# Fitting a minibinder to the loops of a HIT domain

How can a helical binder grip a surface made mostly of loops? This site, on a HIT domain-containing protein from Sar, mixes hydrophobic side chains with charges and exposed backbone. Covering the greasy parts risks stripping water from polar groups, which then need new partners.

Target sequence: MLGAGVRDTDPPTLFDKIISGEIPAAIVKQDDKMMAFKDINPAGPAHVLIIPKDRNGLTRLGKASVEHKEILGHLMVTAAEISNDKSLGFGDGARIVVNDGPDGGQEVMHLHVHVIGGRAMQWPPG

Starting minibinder, 63 residues: GARNVDAMDRQELLDGLVEVNRQRRSGERPDDPRVTQEIVQFAGDLQRDPEAARRFLRRIWAQ

Folding the sequences together gives this model.
Amino acid sequence: MLGAGVRDTDPPTLFDKIISGEIPAAIVKQDDKMMAFKDINPAGPAHVLIIPKDRNGLTRLGKASVEHKEILGHLMVTAAEISNDKSLGFGDGARIVVNDGPDGGQEVMHLHVHVIGGRAMQWPPG
Amino acid sequence: GARNVDAMDRQELLDGLVEVNRQRRSGERPDDPRVTQEIVQFAGDLQRDPEAARRFLRRIWAQ
């Protein structure tokens, strides 16, 4: 039986500073649970990051458990809404990516969903 | 004033960028859009290029 092994004791990340307003960001959408903002180093003509406002142990997707189903679902619905937003530069679809851990290329240890589009995306991804 | 930026780790560099932004927001430092853009860029690049943040803070704190 797994105990309460996932607990968020890690120091605040850049994304915590963006949520608090301590570091500026180009916010495109938010509510009480999530914030979405433009990536400063875009991988396409349109590139938005979506983050939970409460990290709740989600330093990476690999830390998720059943308790995170509601927030993860909310992030994915938000990704769908953003990918349909032509004012943000999206058109006919997007690539939605979560980089999980070192092999996934994750640099900030705060779960974030990439929505990348505005162009045809290449396969394989990398 | 000058600080020992060369000894700062990534968390300390992030805290420094936060402090410069706080000073801008409070009026203790001019609200220069170019400085604001630099704060955002260097905070975002902090993992792969901490030296950019270090150079920025060295410059800002020498003024």

Every structure and every effect on binding here was computed, not measured. Each design was made from the best one so far, the parent, and compared with it.

At the start, binder helix 1 lay against the target between L14 and P24, while helix 2 reached target I23, P24, N41 and E107.

## The loop backbones and the hydrophobic patch

Incorporating N21V+R24M+Q37R was predicted to boost affinity. Binder N21 had hydrogen-bonded to the backbone of target E22 and rested on P24, whereas valine only grazed that loop. Position 37, previously without a lasting contact, now packed against target I40 and hydrogen-bonded to its backbone. Position 24 made no steady contact either way.

Nearby, binder R25 added a bond to the backbone of target E22, and binder V40 left target P24. Binder L14 shifted from target L14 to T13, and binder A43 from target I23 to L14. The new backbone bonds plausibly helped, though no substitution could be credited alone. All three were carried forward.

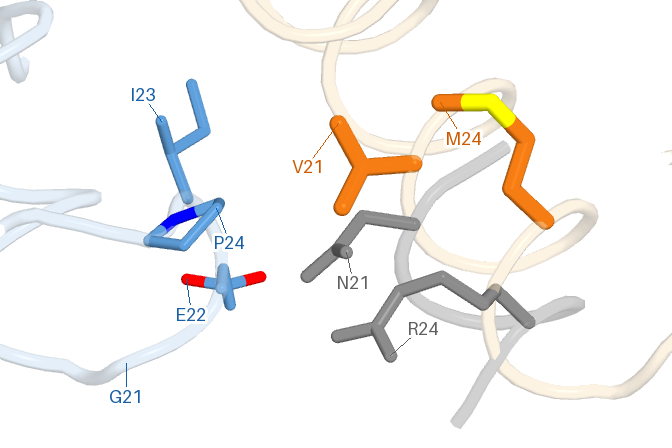
N21V and R24M with target G21 to P24, showing old side chains in gray, new ones in orange and target residues in blue. Each close-up shows one of several predicted models, with close polar atoms joined by dashes; the text counts only contacts that most of the models share.

By the model's reckoning, Q11E+A43Y was a far weaker binder than the parent. Binder Q11 had rested on target P11, and A43 on target L14. The variant could not be placed reliably, so crowding by tyrosine in a space suited to alanine was only an inference.

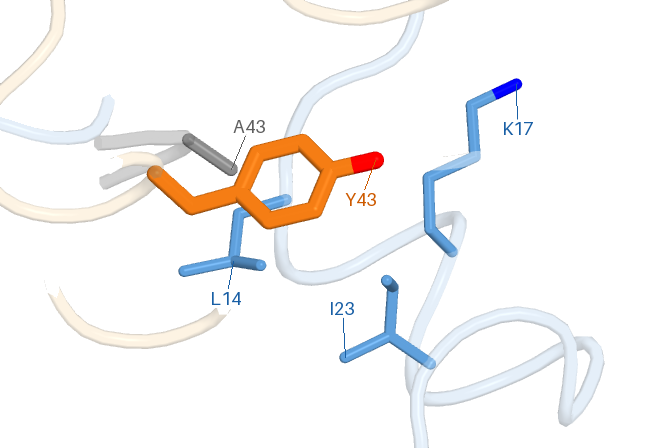
A43Y with target L14, K17 and I23.

For R25I+A43H+R48K, the computed verdict was a probable large impairment. No trustworthy pose emerged. Isoleucine could not reproduce binder R25's hydrogen bonds to the backbone of target G21 and E22, and histidine added bulk at 43. Lysine retained the charge that had paired binder R48 with target E107, though with shorter reach.

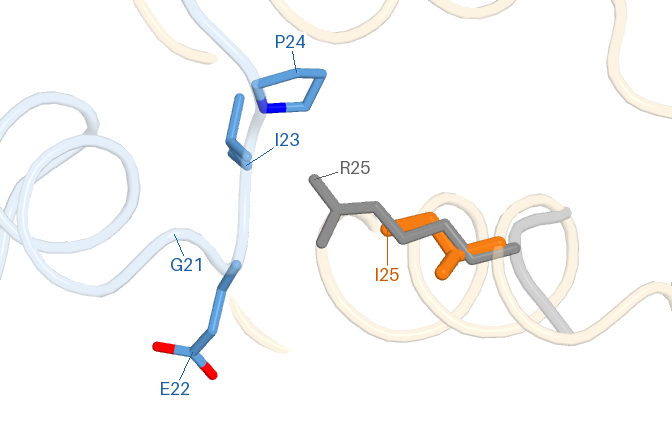
R25I, overlaid on the parent's pose, with target G21 to P24.

Q11W+L14Y+Q41L likely made a much looser binder, according to the prediction. Larger rings replaced the residues lying on target P11, T13 and K17, and leucine could not supply binder Q41's hydrogen bond to target N41. With the binding geometry unresolved, either bulk or lost polarity could have been responsible.

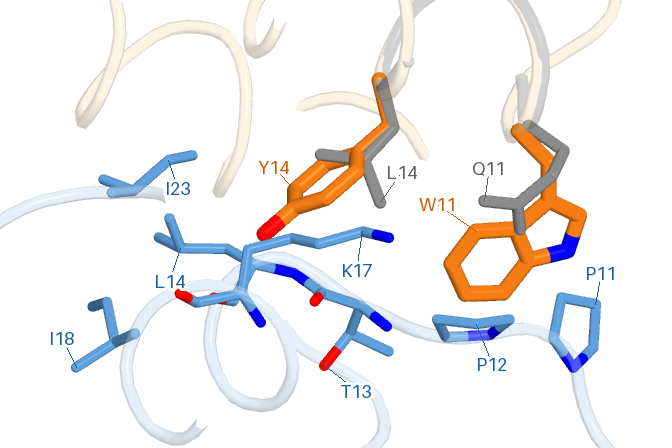
L14Y and Q11W, overlaid on the parent's pose, with target residues including P11, T13 and K17.

Bearing R25A+R37S, the binder was expected to hold the target less strongly. Alanine lost the bonds to target G21 and E22, and serine merely brushed target I40. This suggested that the arginines' long reach and hydrogen-bond donors suited exposed backbone, although their separate contributions remained unknown.

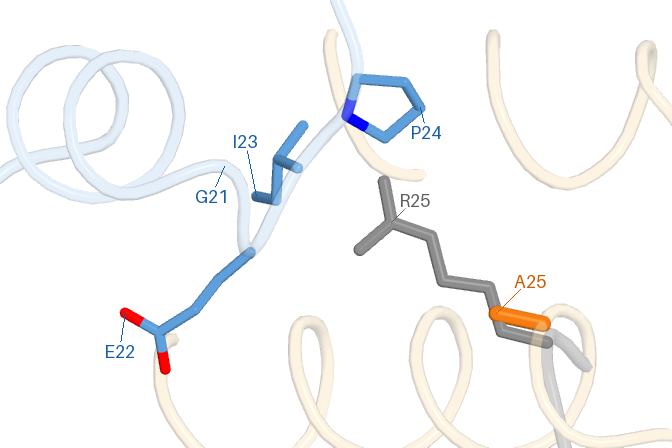
R25A with target G21 to P24.

Incorporating D15T+R37L+A43I was predicted to reduce affinity sharply. Binder D15 had only skimmed target K17, but leucine removed the group that bonded to target I40, and isoleucine enlarged the residue facing target L14. The latter two were plausible causes, with no dependable pose to confirm them.

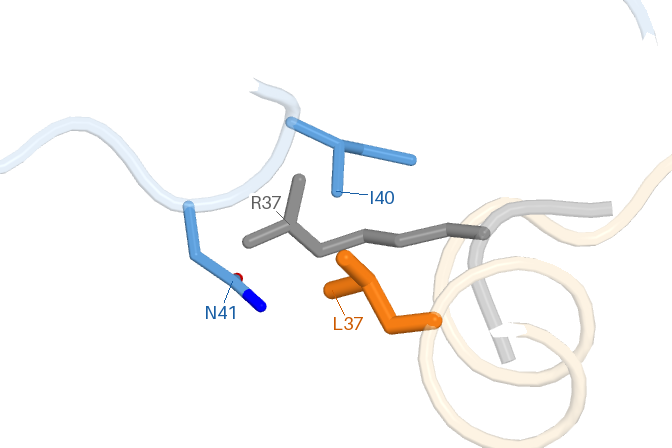
R37L with target I40 and N41.

The model judged R25Q+I39A a far weaker binder than the parent. Glutamine, polar but shorter than arginine, lost the backbone bonds and scarcely reached target E22 and P24. Alanine gave up binder I39's glancing contact with target I23. Binder T36 also left target P24, and new packing of binder V21 on target I23 and binder V40 on target L14 apparently did not compensate.

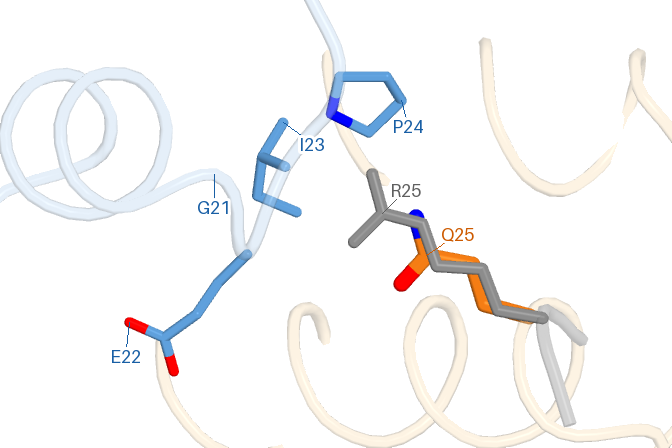
R25Q with target G21 to P24.

## The periphery and the region around target P24

For Q23L+F42N, the computed verdict was a probable improvement. Neither position touched the target steadily, before or after, although binder V21 now settled against target P24. The substitutions may have adjusted how the helices sat together, but direct contacts did not explain the gain. This design became the parent.

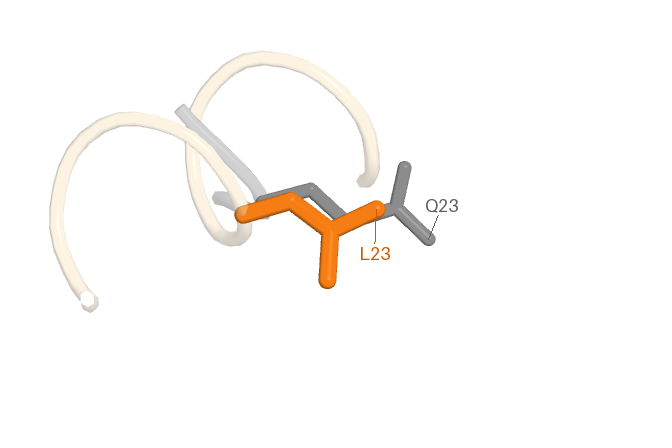
Q23L, with no target residue near enough to be drawn.

Q11F+V21Y+Q47A likely made the binder much looser than its new parent, by the same calculation. Binder Q11 had covered target P11 and P12, while phenylalanine kept only P11. Yet tyrosine reached target E22 as well as P24, alanine packed against target E107 where glutamine had hardly touched it, and binder V40 regained target P24. Binder D45 even moved clear of the like charge on E107. These contacts did not account for so large a loss.

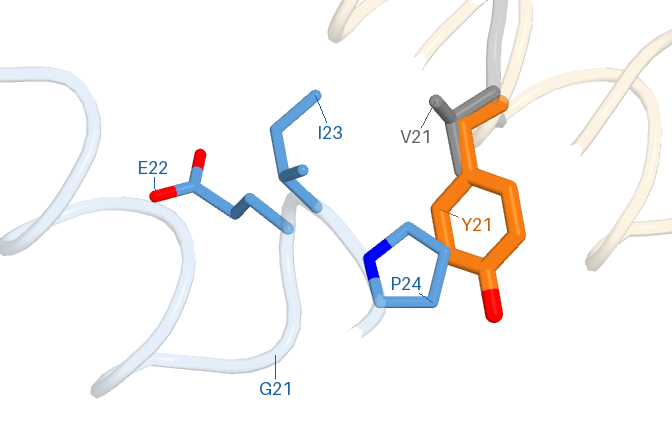
V21Y with target G21 to P24.

Bearing V21K+Q47N, the binder was expected to bind far less strongly. Valine had offered a compact hydrophobic surface to the ring of target P24, while binder Q47 had only brushed target E107. A charged lysine may have suited the proline poorly, but the model found no convincing arrangement to inspect.

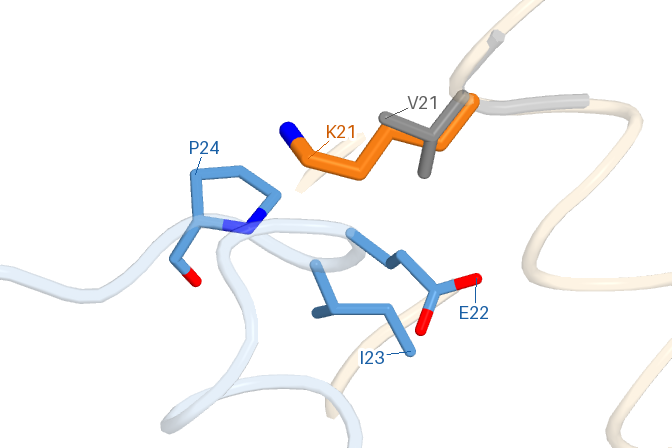
V21K, overlaid on the parent's pose, with target E22, I23 and P24.

Incorporating R37H+I39R was predicted to cut affinity severely. Histidine was perhaps too short to reach the backbone of target I40, and arginine at 39 would have brought charge near hydrophobic target I23. The variant's placement was too uncertain to test either idea.

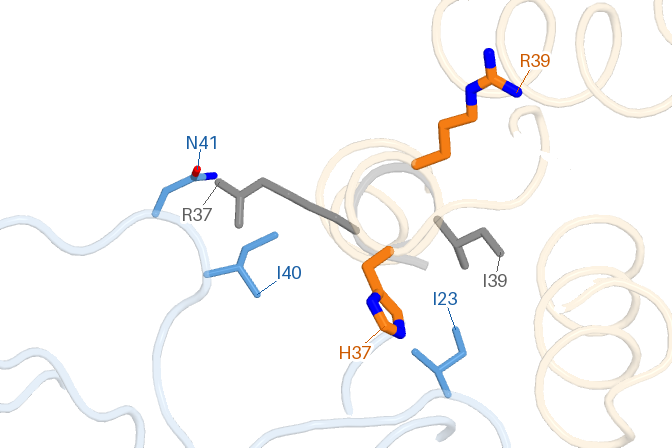
R37H and I39R, overlaid on the parent's pose, with target I23, I40 and N41.

## Target E107 and the neighboring surface

By the model's reckoning, V21W+Q47A+R48N was far weaker than the parent. Asparagine removed the positive charge that had formed a salt bridge with target E107, alanine trimmed a marginal contact there, and tryptophan demanded more room beside target P24. No reliable complex emerged to separate these effects.

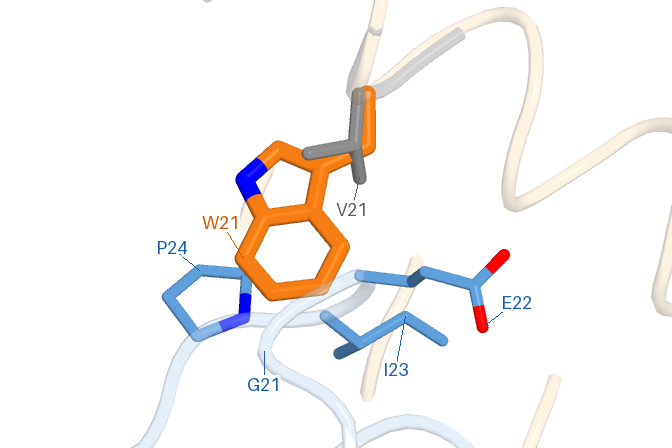
V21W, overlaid on the parent's pose, with target G21 to P24.

For V18K+A43E+G44F, the prediction was a probable severe impairment. Binder V18 had nestled among target K17, E22 and I23, so lysine risked repulsion from K17. Glutamate would have faced hydrophobic target L14, and phenylalanine needed space where glycine had skirted target L14, E107 and V108. Without a settled pose, these remained inferences.

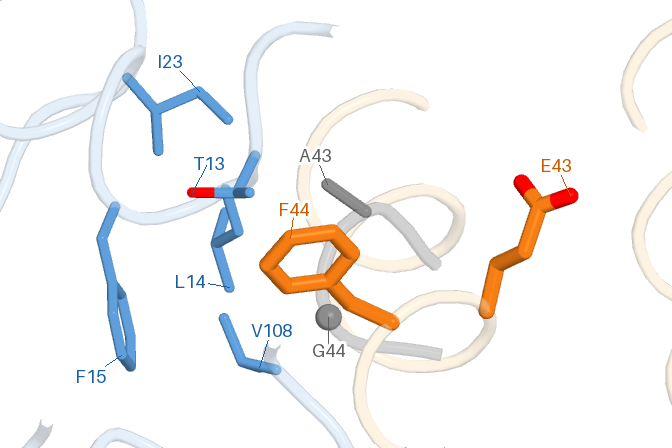
G44F and A43E with target T13, L14, F15, I23 and V108.

R25H+R48E likely gave a much looser binder in the model. Histidine made no lasting contact with the target loop that R25 had held. At binder position 48, the salt bridge to target E107 became a close encounter between negative charges. Both changes looked costly, and this design could not apportion the loss.

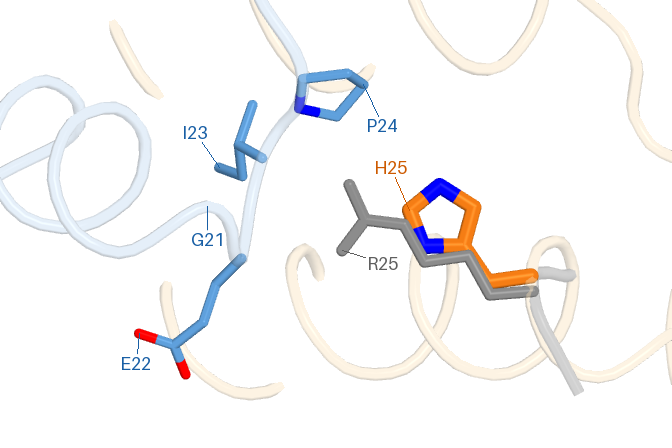
R25H with target G21 to P24.

## Across the face from target K17 to I40

Bearing L14I+D15E+V40S, the binder was expected to hold on far less strongly. Isoleucine traded target T13 for target L14 while keeping K17. Binder E15 formed a salt bridge with target K17, and S40 bonded to the backbone of target P24. Binder D45 left target E107 and bonded to target N41. However, binder position 40 no longer packed on target I40, nor V21 on target P24. Polar contacts compete with water, and these may have been a poor exchange for hydrophobic packing.

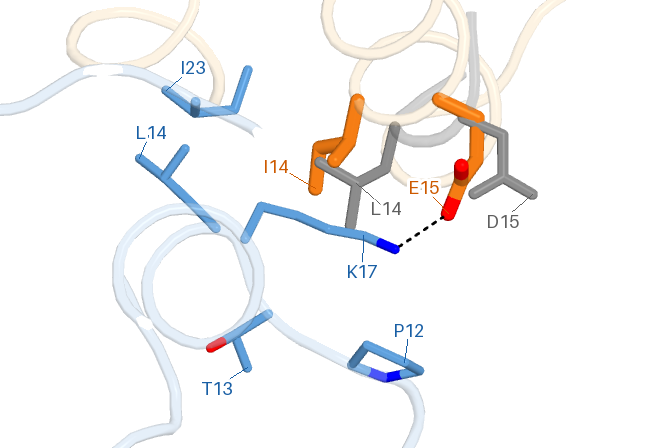
L14I and D15E with target P12, T13, L14, K17 and I23.

Incorporating R25F+R37L+R48E was predicted to reduce affinity greatly. It removed the arginines that had engaged target G21, E22, I40 and E107. The model could not settle on a pose, consistent with losing backbone hydrogen bonds while reversing a complementary charge.

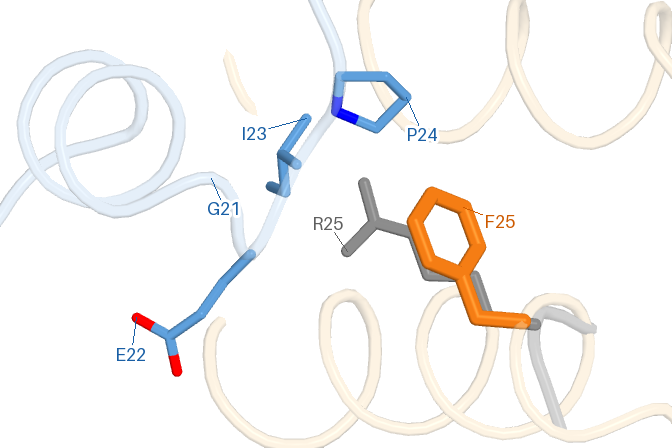
R25F, overlaid on the parent's pose, with target G21 to P24.

The model rated V40I+W61R about as good a binder as the parent. The binder's new isoleucine kept the contact with target I40 and added target I23, while position 61, on helix 3, had no steady contact either way. A slightly larger hydrophobe seemed tolerated at 40, but the parent was retained.

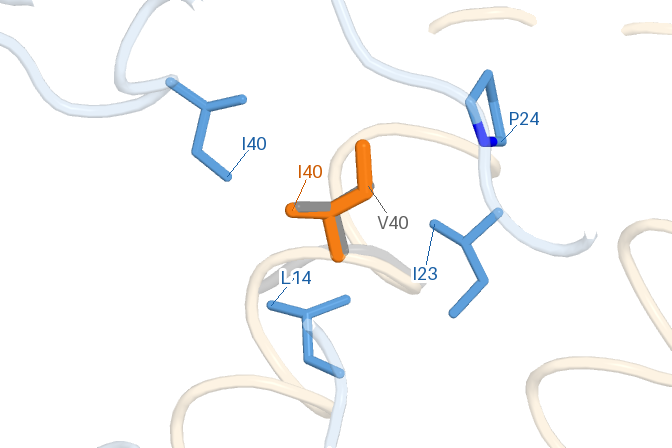
V40I with target L14, I23, P24 and I40.

## The whole interface

The best design carried N21V+Q23L+R24M+Q37R+F42N. It was predicted to bind far better than the start, with a confidently modelled interface.

Final sequence: GARNVDAMDRQELLDGLVEVVRLMRSGERPDDPRVTREIVQNAGDLQRDPEAARRFLRRIWAQ

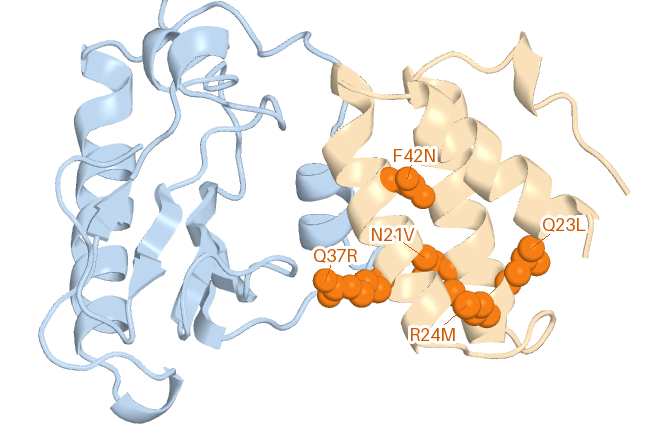
The final complex, with the target pale blue, the binder pale orange and side chains differing from the start as orange spheres.

The predictions favored long hydrogen-bond donors around compact hydrophobic packing. On the binder, that meant arginine at 25 for the backbone of target G21 and E22, at 37 for the backbone of target I40, and at 48 for the charge of target E107. Binder Q41 supplied a polar partner for target N41, and Q11 lay over target P11 and P12.

For packing, they favored modest side chains: binder L14 and V18 around target K17, V21 and T36 on target P24, valine or isoleucine at 40 against target I40, and alanine at 43 against target L14. Binder L23 and N42 helped as a pair without steady target contact.

Designs fared worse when they replaced those arginines, put bulk or charge at 21 or 43, placed an acid at 48, or traded packing for polar contacts. Because substitutions always came in groups, these preferences were inferred from combinations.